Designing a minibinder against a Bacillaceae ABC transporter permease

A phenylalanine on a loop is the landmark of this site. It lies beside a stretch of strands carrying more phenylalanines, a methionine and a lysine. The target is an ABC transporter permease from Bacillaceae, possibly just one domain of it, and the binder is a helical minibinder of 74 residues.

Target sequence: MAKYYCGHRMNRDYDNYCPIVNVNCCDSIKEKEMVRPSAFKAISTVDQSVAANTFVKVLYQNEQFDLANEYNPVTSTFIPLTKGVYNLIASVAFFPNVQGTPFKVFITFMINGRALGGDSEFQGAIALSNIILTTDIQQLNARDIVEVFASATVPGKFFASEDQTRFAASRVPSPII

Starting binder: MSFESQLSLTRAQMRHDLGSDARALEDEFVRIARESARDGSPAGLDAFADRLVELNPDYEDVANLIRRMADEFA

All structures and binding outcomes here come from computation, not experiment.

The loop phenylalanine is target F55. At the start, binder helix 1 lies across it and the target's strand residues F106, M110 and F149, while binder helix 4 meets the target's N53 and K104. Mutations are always in the binder, and each mutant is built on and compared with the baseline, the best design so far.

Mutant 1. With Q13->L, predicted affinity rises. In helix 1, Q13 rests against target F55 and F106 and hydrogen-bonds to target S151. Leucine gives up that bond but keeps both rings as neighbours, which suggests that a nonpolar side chain suits this aromatic pocket better than an amide. L13 enters the baseline.

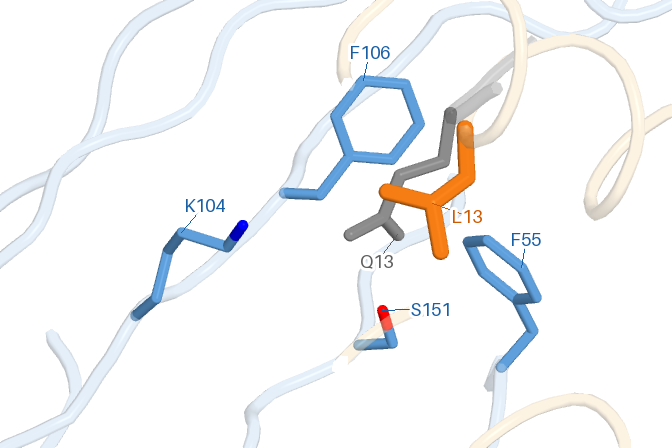
Q13->L beside target F55, F106 and S151, with the old side chain gray, the new one orange and the target's residues blue. Only one of the repeated predictions is pictured each time, with dashes for its possible hydrogen bonds; only those that persist from model to model count as bonds in the text.

Mutant 2. A12->E is predicted to be harmless, though no help. The helix 1 alanine touches target F106. Glutamate also reaches target A115 and L116 and hydrogen-bonds to the backbone of G117 and G118. The cost of taking a carboxylate out of water may cancel these gains. A12 stays.

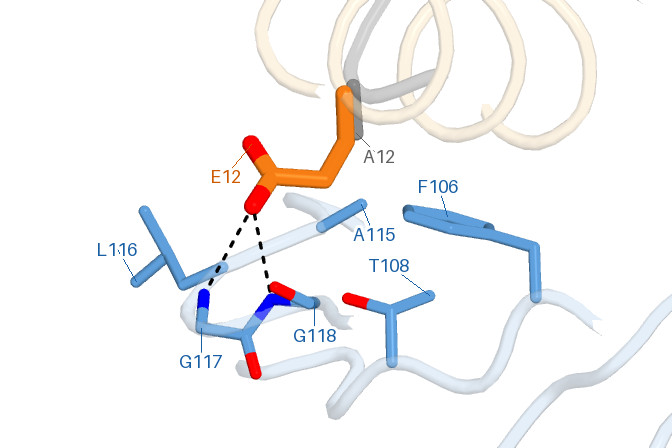
A12->E with target F106 and the loop from A115 to G118.

Mutant 3. For L13->I, the predicted effect is strongly negative. Isoleucine still meets target F55 and F106, but binder L9 loses touch with target A115. The two side chains are isomers, so shape is the likely cause: branching next to the backbone may keep the helix from seating as before. L13 is retained.

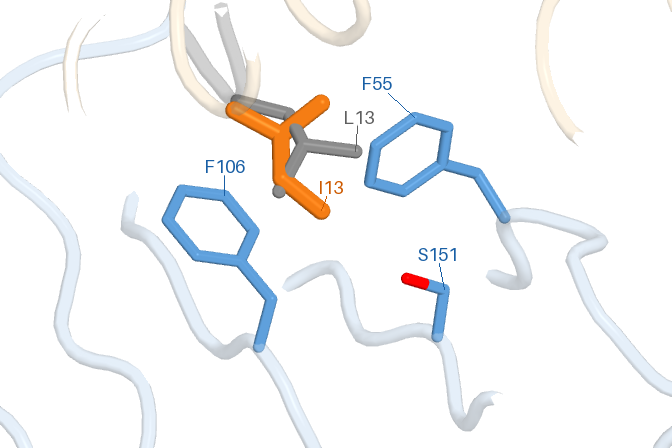
L13->I among target F55, F106 and S151.

Mutant 4. Combining T10->I, L65->V and R68->S gives what is expected to be a stronger binder. In helix 1, I10 packs against target F55, which threonine only grazed. In helix 4, V65 keeps leucine's contacts with target N53 and F55. S68 trades arginine's hydrogen bonds to target T54 and the A52 backbone for one to the N53 backbone. The loop may be more snugly held, but no single mutation can claim the credit. All three are carried forward.

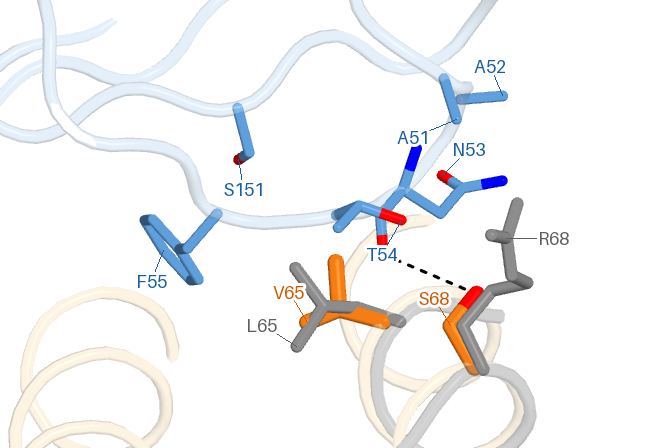
R68->S and L65->V along target A52, N53, T54 and F55.

Mutant 5. Predicted affinity falls with M1->F, L9->I and D61->H. F1, in the binder's opening loop, keeps methionine's contacts with target F55 and F149, and I9 adds target T108 to leucine's partners. In helix 4, H61 replaces the salt bridge to target K104 with hydrogen bonds to K104 and S151. Binder I10, A12 and S68 also lose packing. The missing charge pair is one plausible cause, and the baseline stands.

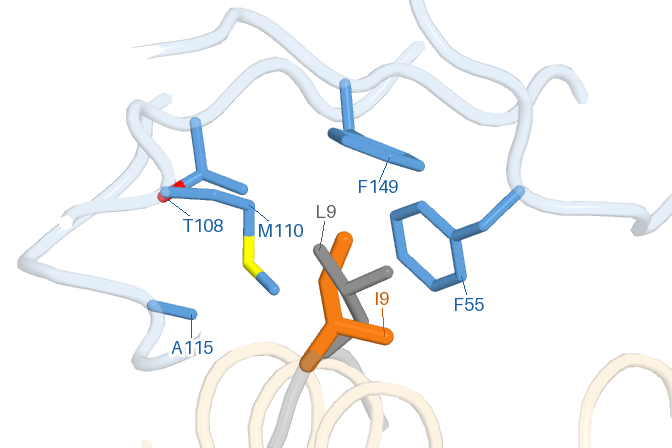
L9->I with target F55, T108, M110, A115 and F149.

Mutant 6. The set R15->E, D17->E, D61->E and V65->R is predicted to be very harmful. E15 loses arginine's hydrogen bond to the target A115 backbone, while both E17 and E61 still pair with target K104. R65 reaches target S151 but puts a long, charged side chain beside F55, and binder I10 and S68 lose packing on that loop. Crowding may contribute. None of these is kept.

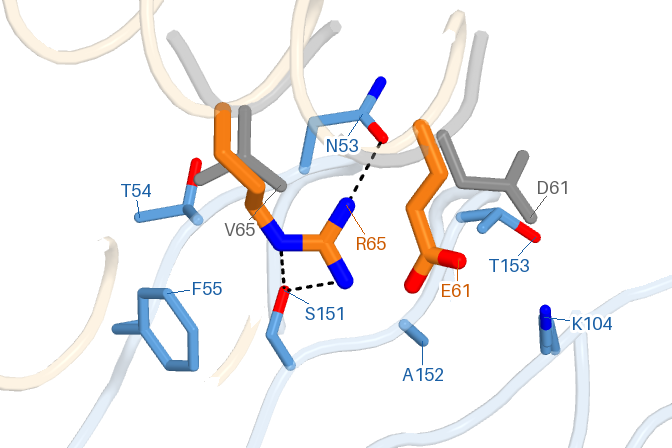
V65->R and D61->E near target N53, F55, K104, S151 and T153.

Mutant 7. With S5->I, I10->A, A12->G and D61->V, the design is expected to be a much weaker binder. I5 touches target F149 where serine touched M110. The smaller A10 and G12 scarcely reach target F55 and F106, respectively, and V61 cannot form a salt bridge with target K104. Binder L13 also leaves F55. New hydrogen bonds from binder S8 and H16 to the target backbone apparently cannot offset the losses, so the baseline holds.

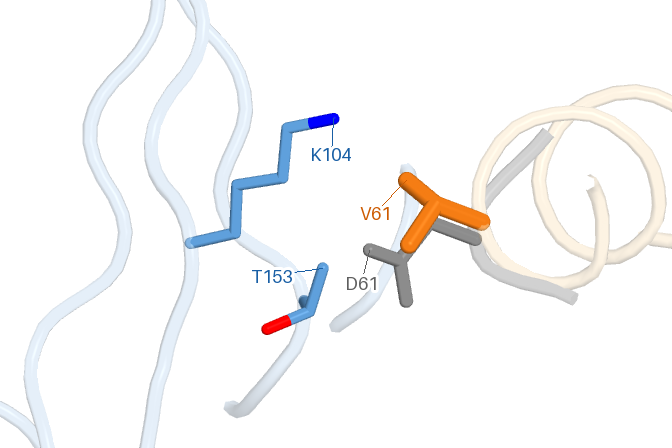
D61->V next to target K104 and T153.

Mutant 8. The predicted effect of S5->M, R23->E, E26->I and E35->R is positive. Near the start of helix 1, serine touches only target M110, whereas the longer, nonpolar methionine covers F149 as well. The other three positions lie in helix 2 and have no steady contact with the target, before or after. M5 is the visible change at the interface, but helix 2 could matter through folding or overall charge. All four join the baseline.

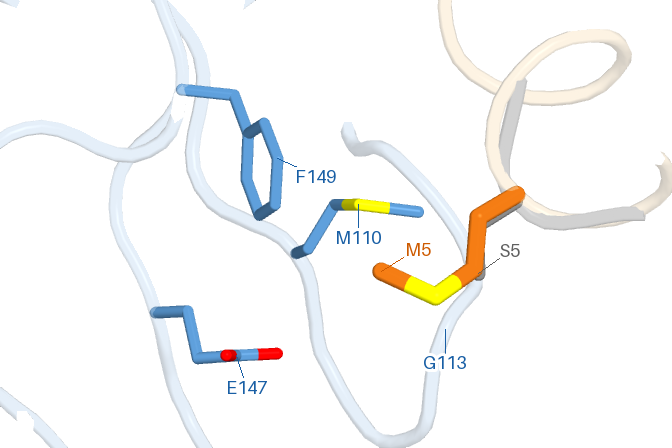
S5->M with target M110, G113, E147 and F149.

Mutant 9. Under M1->H, L13->Q, H16->T and D17->Q, predicted affinity falls sharply. H1 swaps packing on target F55 for a hydrogen bond to its backbone. In helix 1, T16 keeps target F106 and bonds to the G117 backbone, but loses histidine's contacts with D119 and S120. Q17 gives up the salt bridge to target K104. Q13 reverses the gain of mutant 1, so it probably accounts for part of the drop. The mutant is set aside.

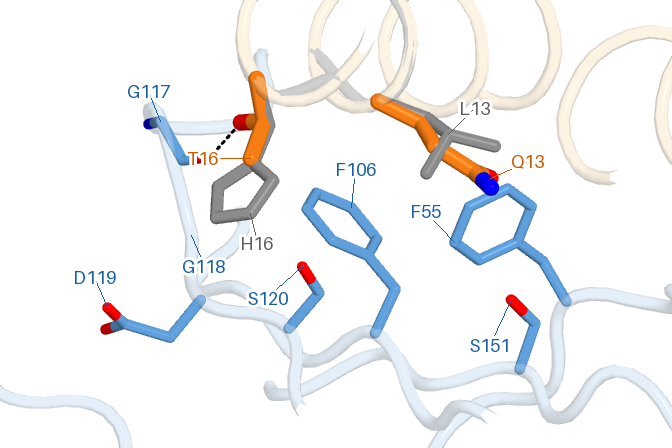
H16->T and L13->Q with target F55, F106, G117, D119 and S120.

Mutant 10. L9->V, H16->N and N64->Q together are predicted to be harmful. The shorter V9 holds target F55 and M110 but no longer reaches F149. N16 keeps target F106 and hydrogen-bonds to S120, yet loses D119. In helix 4, Q64 lies against target N53 as asparagine did. Reduced packing from helix 1 is a reasonable explanation. The baseline is unchanged.

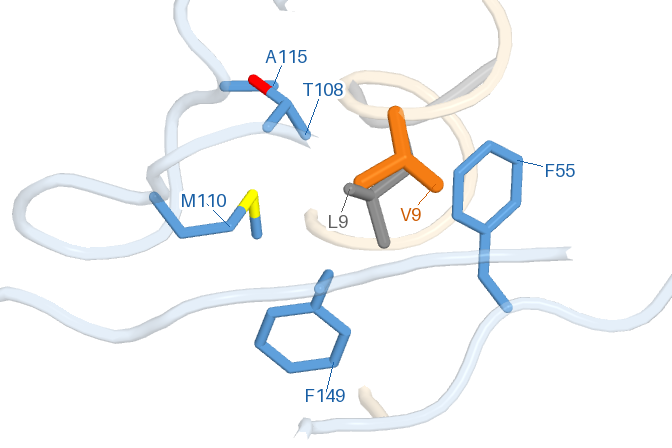
L9->V among target F55, M110 and F149.

Mutant 11. L13->M leaves predicted affinity about level. Methionine takes over leucine's contacts with target F55 and F106, although binder A12 and D61 lose some packing. Like leucine, and unlike isoleucine, it is unbranched next to the backbone, and it lacks glutamine's polar amide. That combination seems to be what this pocket accepts. L13 remains.

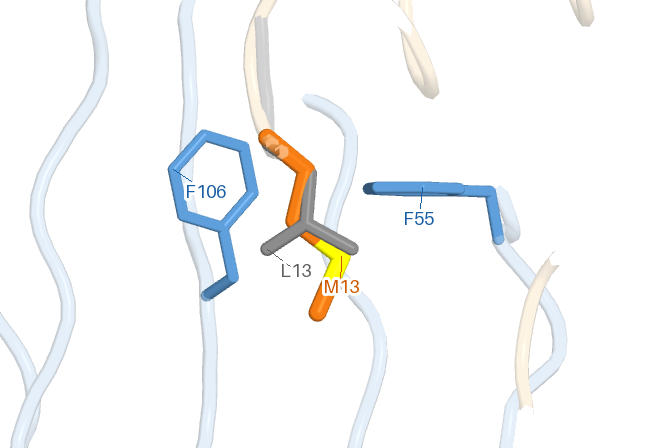
L13->M beside target F55 and F106.

Mutant 12. The mutations L9->I, A12->T, L13->I and H16->Y have a large negative predicted effect. I9 adds target F106 to its partners, T12 hardly meets the ring that alanine touched, and Y16 shifts from target D119 and S120 to G118. I13 keeps both phenylalanines, but this mutation was damaging alone and is the leading suspect. Binder D61 and N64 lose packing too. Nothing is carried forward.

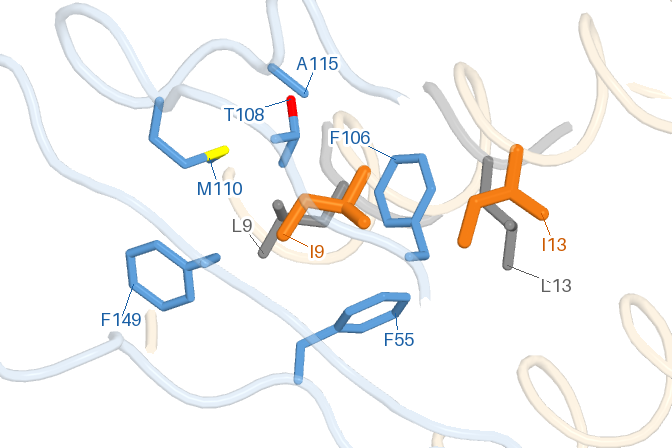
L9->I and L13->I with target F55, F106, M110 and F149.

Mutant 13. L9->Y is expected to make a far weaker binder. Leucine sits among target F55, M110 and F149. Tyrosine leaves M110 and extends to target F106, T108, A150 and S151, hydrogen-bonding to F106 and S151, while binder L13 loses F55. The bulky ring probably disturbs its neighbours, showing that more contacts need not mean a better fit. L9 stays.

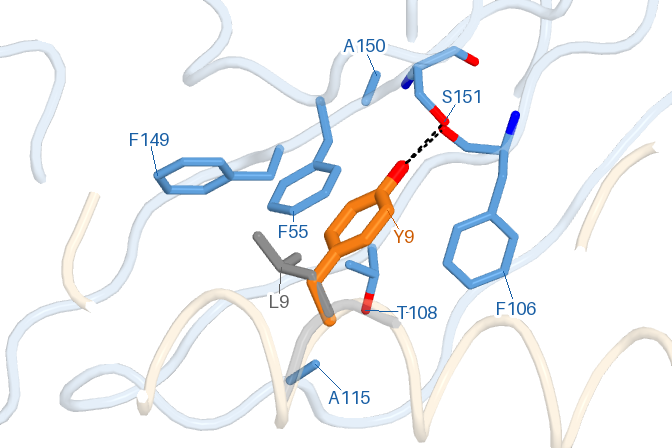
L9->Y with target F55, F106, T108, F149 and S151.

Mutant 14. Predicted affinity drops steeply with L9->E. The complex can no longer be modelled with confidence, so no new contacts can be described. A carboxylate would presumably be costly to bury among target F55, M110 and F149, which offer it no opposite charge. The baseline keeps leucine.

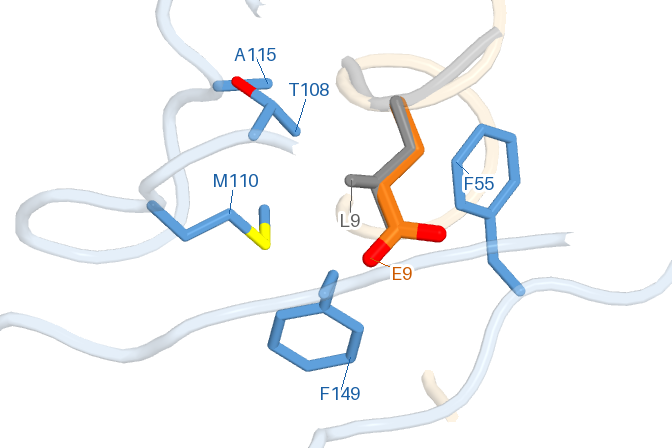
L9->E, laid onto the earlier design's pose, with target F55, M110 and F149.

Mutant 15. Taken together, M5->F, D17->N, V65->Q and S68->R are predicted to be highly harmful. F5 keeps methionine's partners and adds target G113. Q65 gains a hydrogen bond to target S151, and R68 one to T54. However, N17 reduces the salt bridge with target K104 to a hydrogen bond, and binder D61 loses its packing on the same lysine. That looser hold, or the polar Q65 beside target F55, may be responsible. The baseline stands.

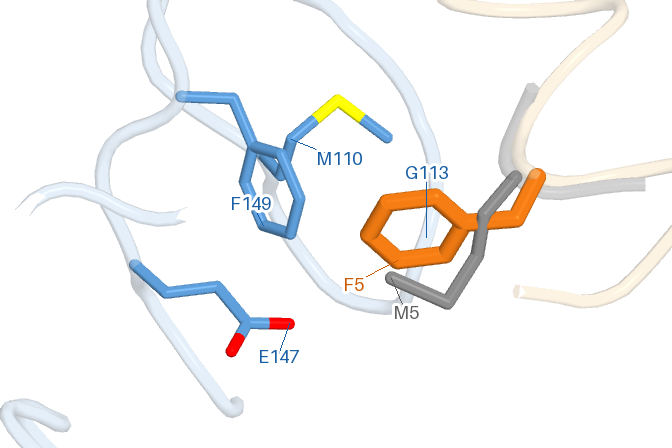
M5->F near target M110, G113 and F149.

Mutant 16. For L9->M, the predicted effect is negative. Methionine touches the same target F55, M110 and F149, so the contacts do not explain the decline. Perhaps the more compact, less flexible leucine fills this space better. A swap tolerated at binder position 13 does not transfer here, and L9 is kept.

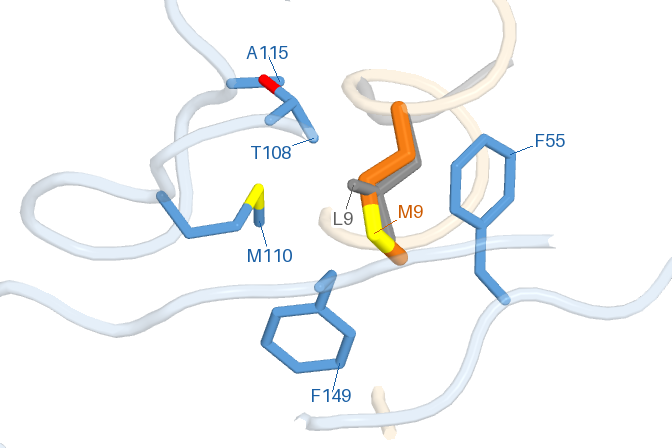
L9->M among target F55, M110 and F149.

Mutant 17. With A12->Y, D61->E and S68->T, predicted affinity falls a long way. Y12 reaches past target F106 to the loop from A115 to G118, much as glutamate did, and binder H16 loses target S120. E61 keeps the salt bridge to target K104 but not the packing, and T68 loses the hydrogen bond to the target N53 backbone. Any of these could contribute, and none is adopted.

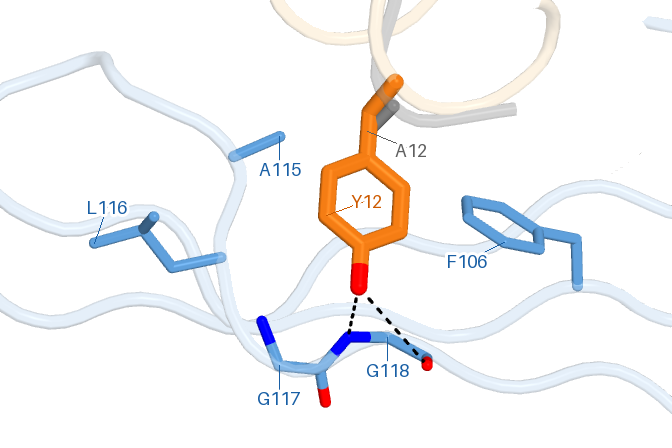
A12->Y with target F106 and the loop from A115 to G118.

Mutant 18. L13->I, N64->S and V65->A yield what is expected to be a much weaker binder. I13 again touches target F55 and F106, and S64 stays on target N53. A65 loses F55 and only brushes N53, while binder S68 loses its backbone hydrogen bond. I13 alone could explain a large drop, so the cost of trimming helix 4 is uncertain. The baseline holds.

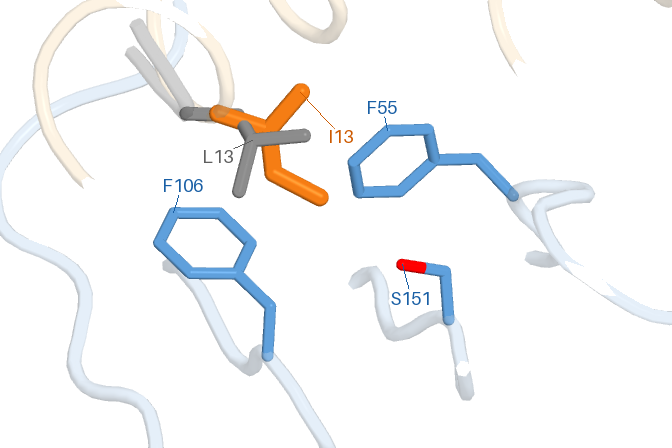
L13->I beside target F55, F106 and S151.

The best design overall is mutant 8, which carries S5->M, T10->I, Q13->L, R23->E, E26->I, E35->R, L65->V and R68->S. Its interface is modelled with confidence, and it is expected to be a far stronger binder than the start.

Final binder: MSFEMQLSLIRALMRHDLGSDAEALIDEFVRIARRSARDGSPAGLDAFADRLVELNPDYEDVANVIRSMADEFA

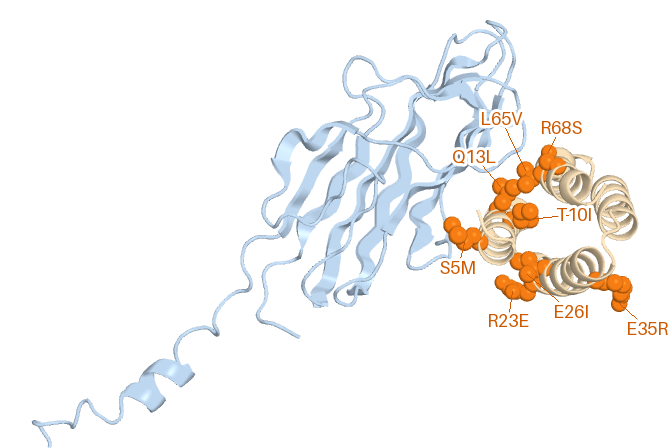
The final complex, with the target pale blue, the binder pale orange and the side chains that differ from the start as orange spheres.

The predictions favor well-fitted nonpolar side chains over target F55, F106, M110 and F149. The clearest evidence is at binder position 9, where leucine beats methionine, tyrosine and glutamate, and at position 13, where leucine or methionine beats glutamine and isoleucine. Binder M1 and M5 extend this patch, and A12 and H16 lie against target F106, with alanine sufficient at 12.

Around the patch, the favored design pairs acidic D17 and D61 with target K104 and sets N64, a nonpolar V65 and a small, hydrogen-bonding S68 against target N53. These preferences are less certain, since those positions change only in combination with others.

The predictions argue against charge or a bulky ring at position 9, isoleucine at 13 and, more tentatively, neutralizing either partner of target K104. They also warn against collecting extra hydrogen bonds at the expense of nonpolar fit.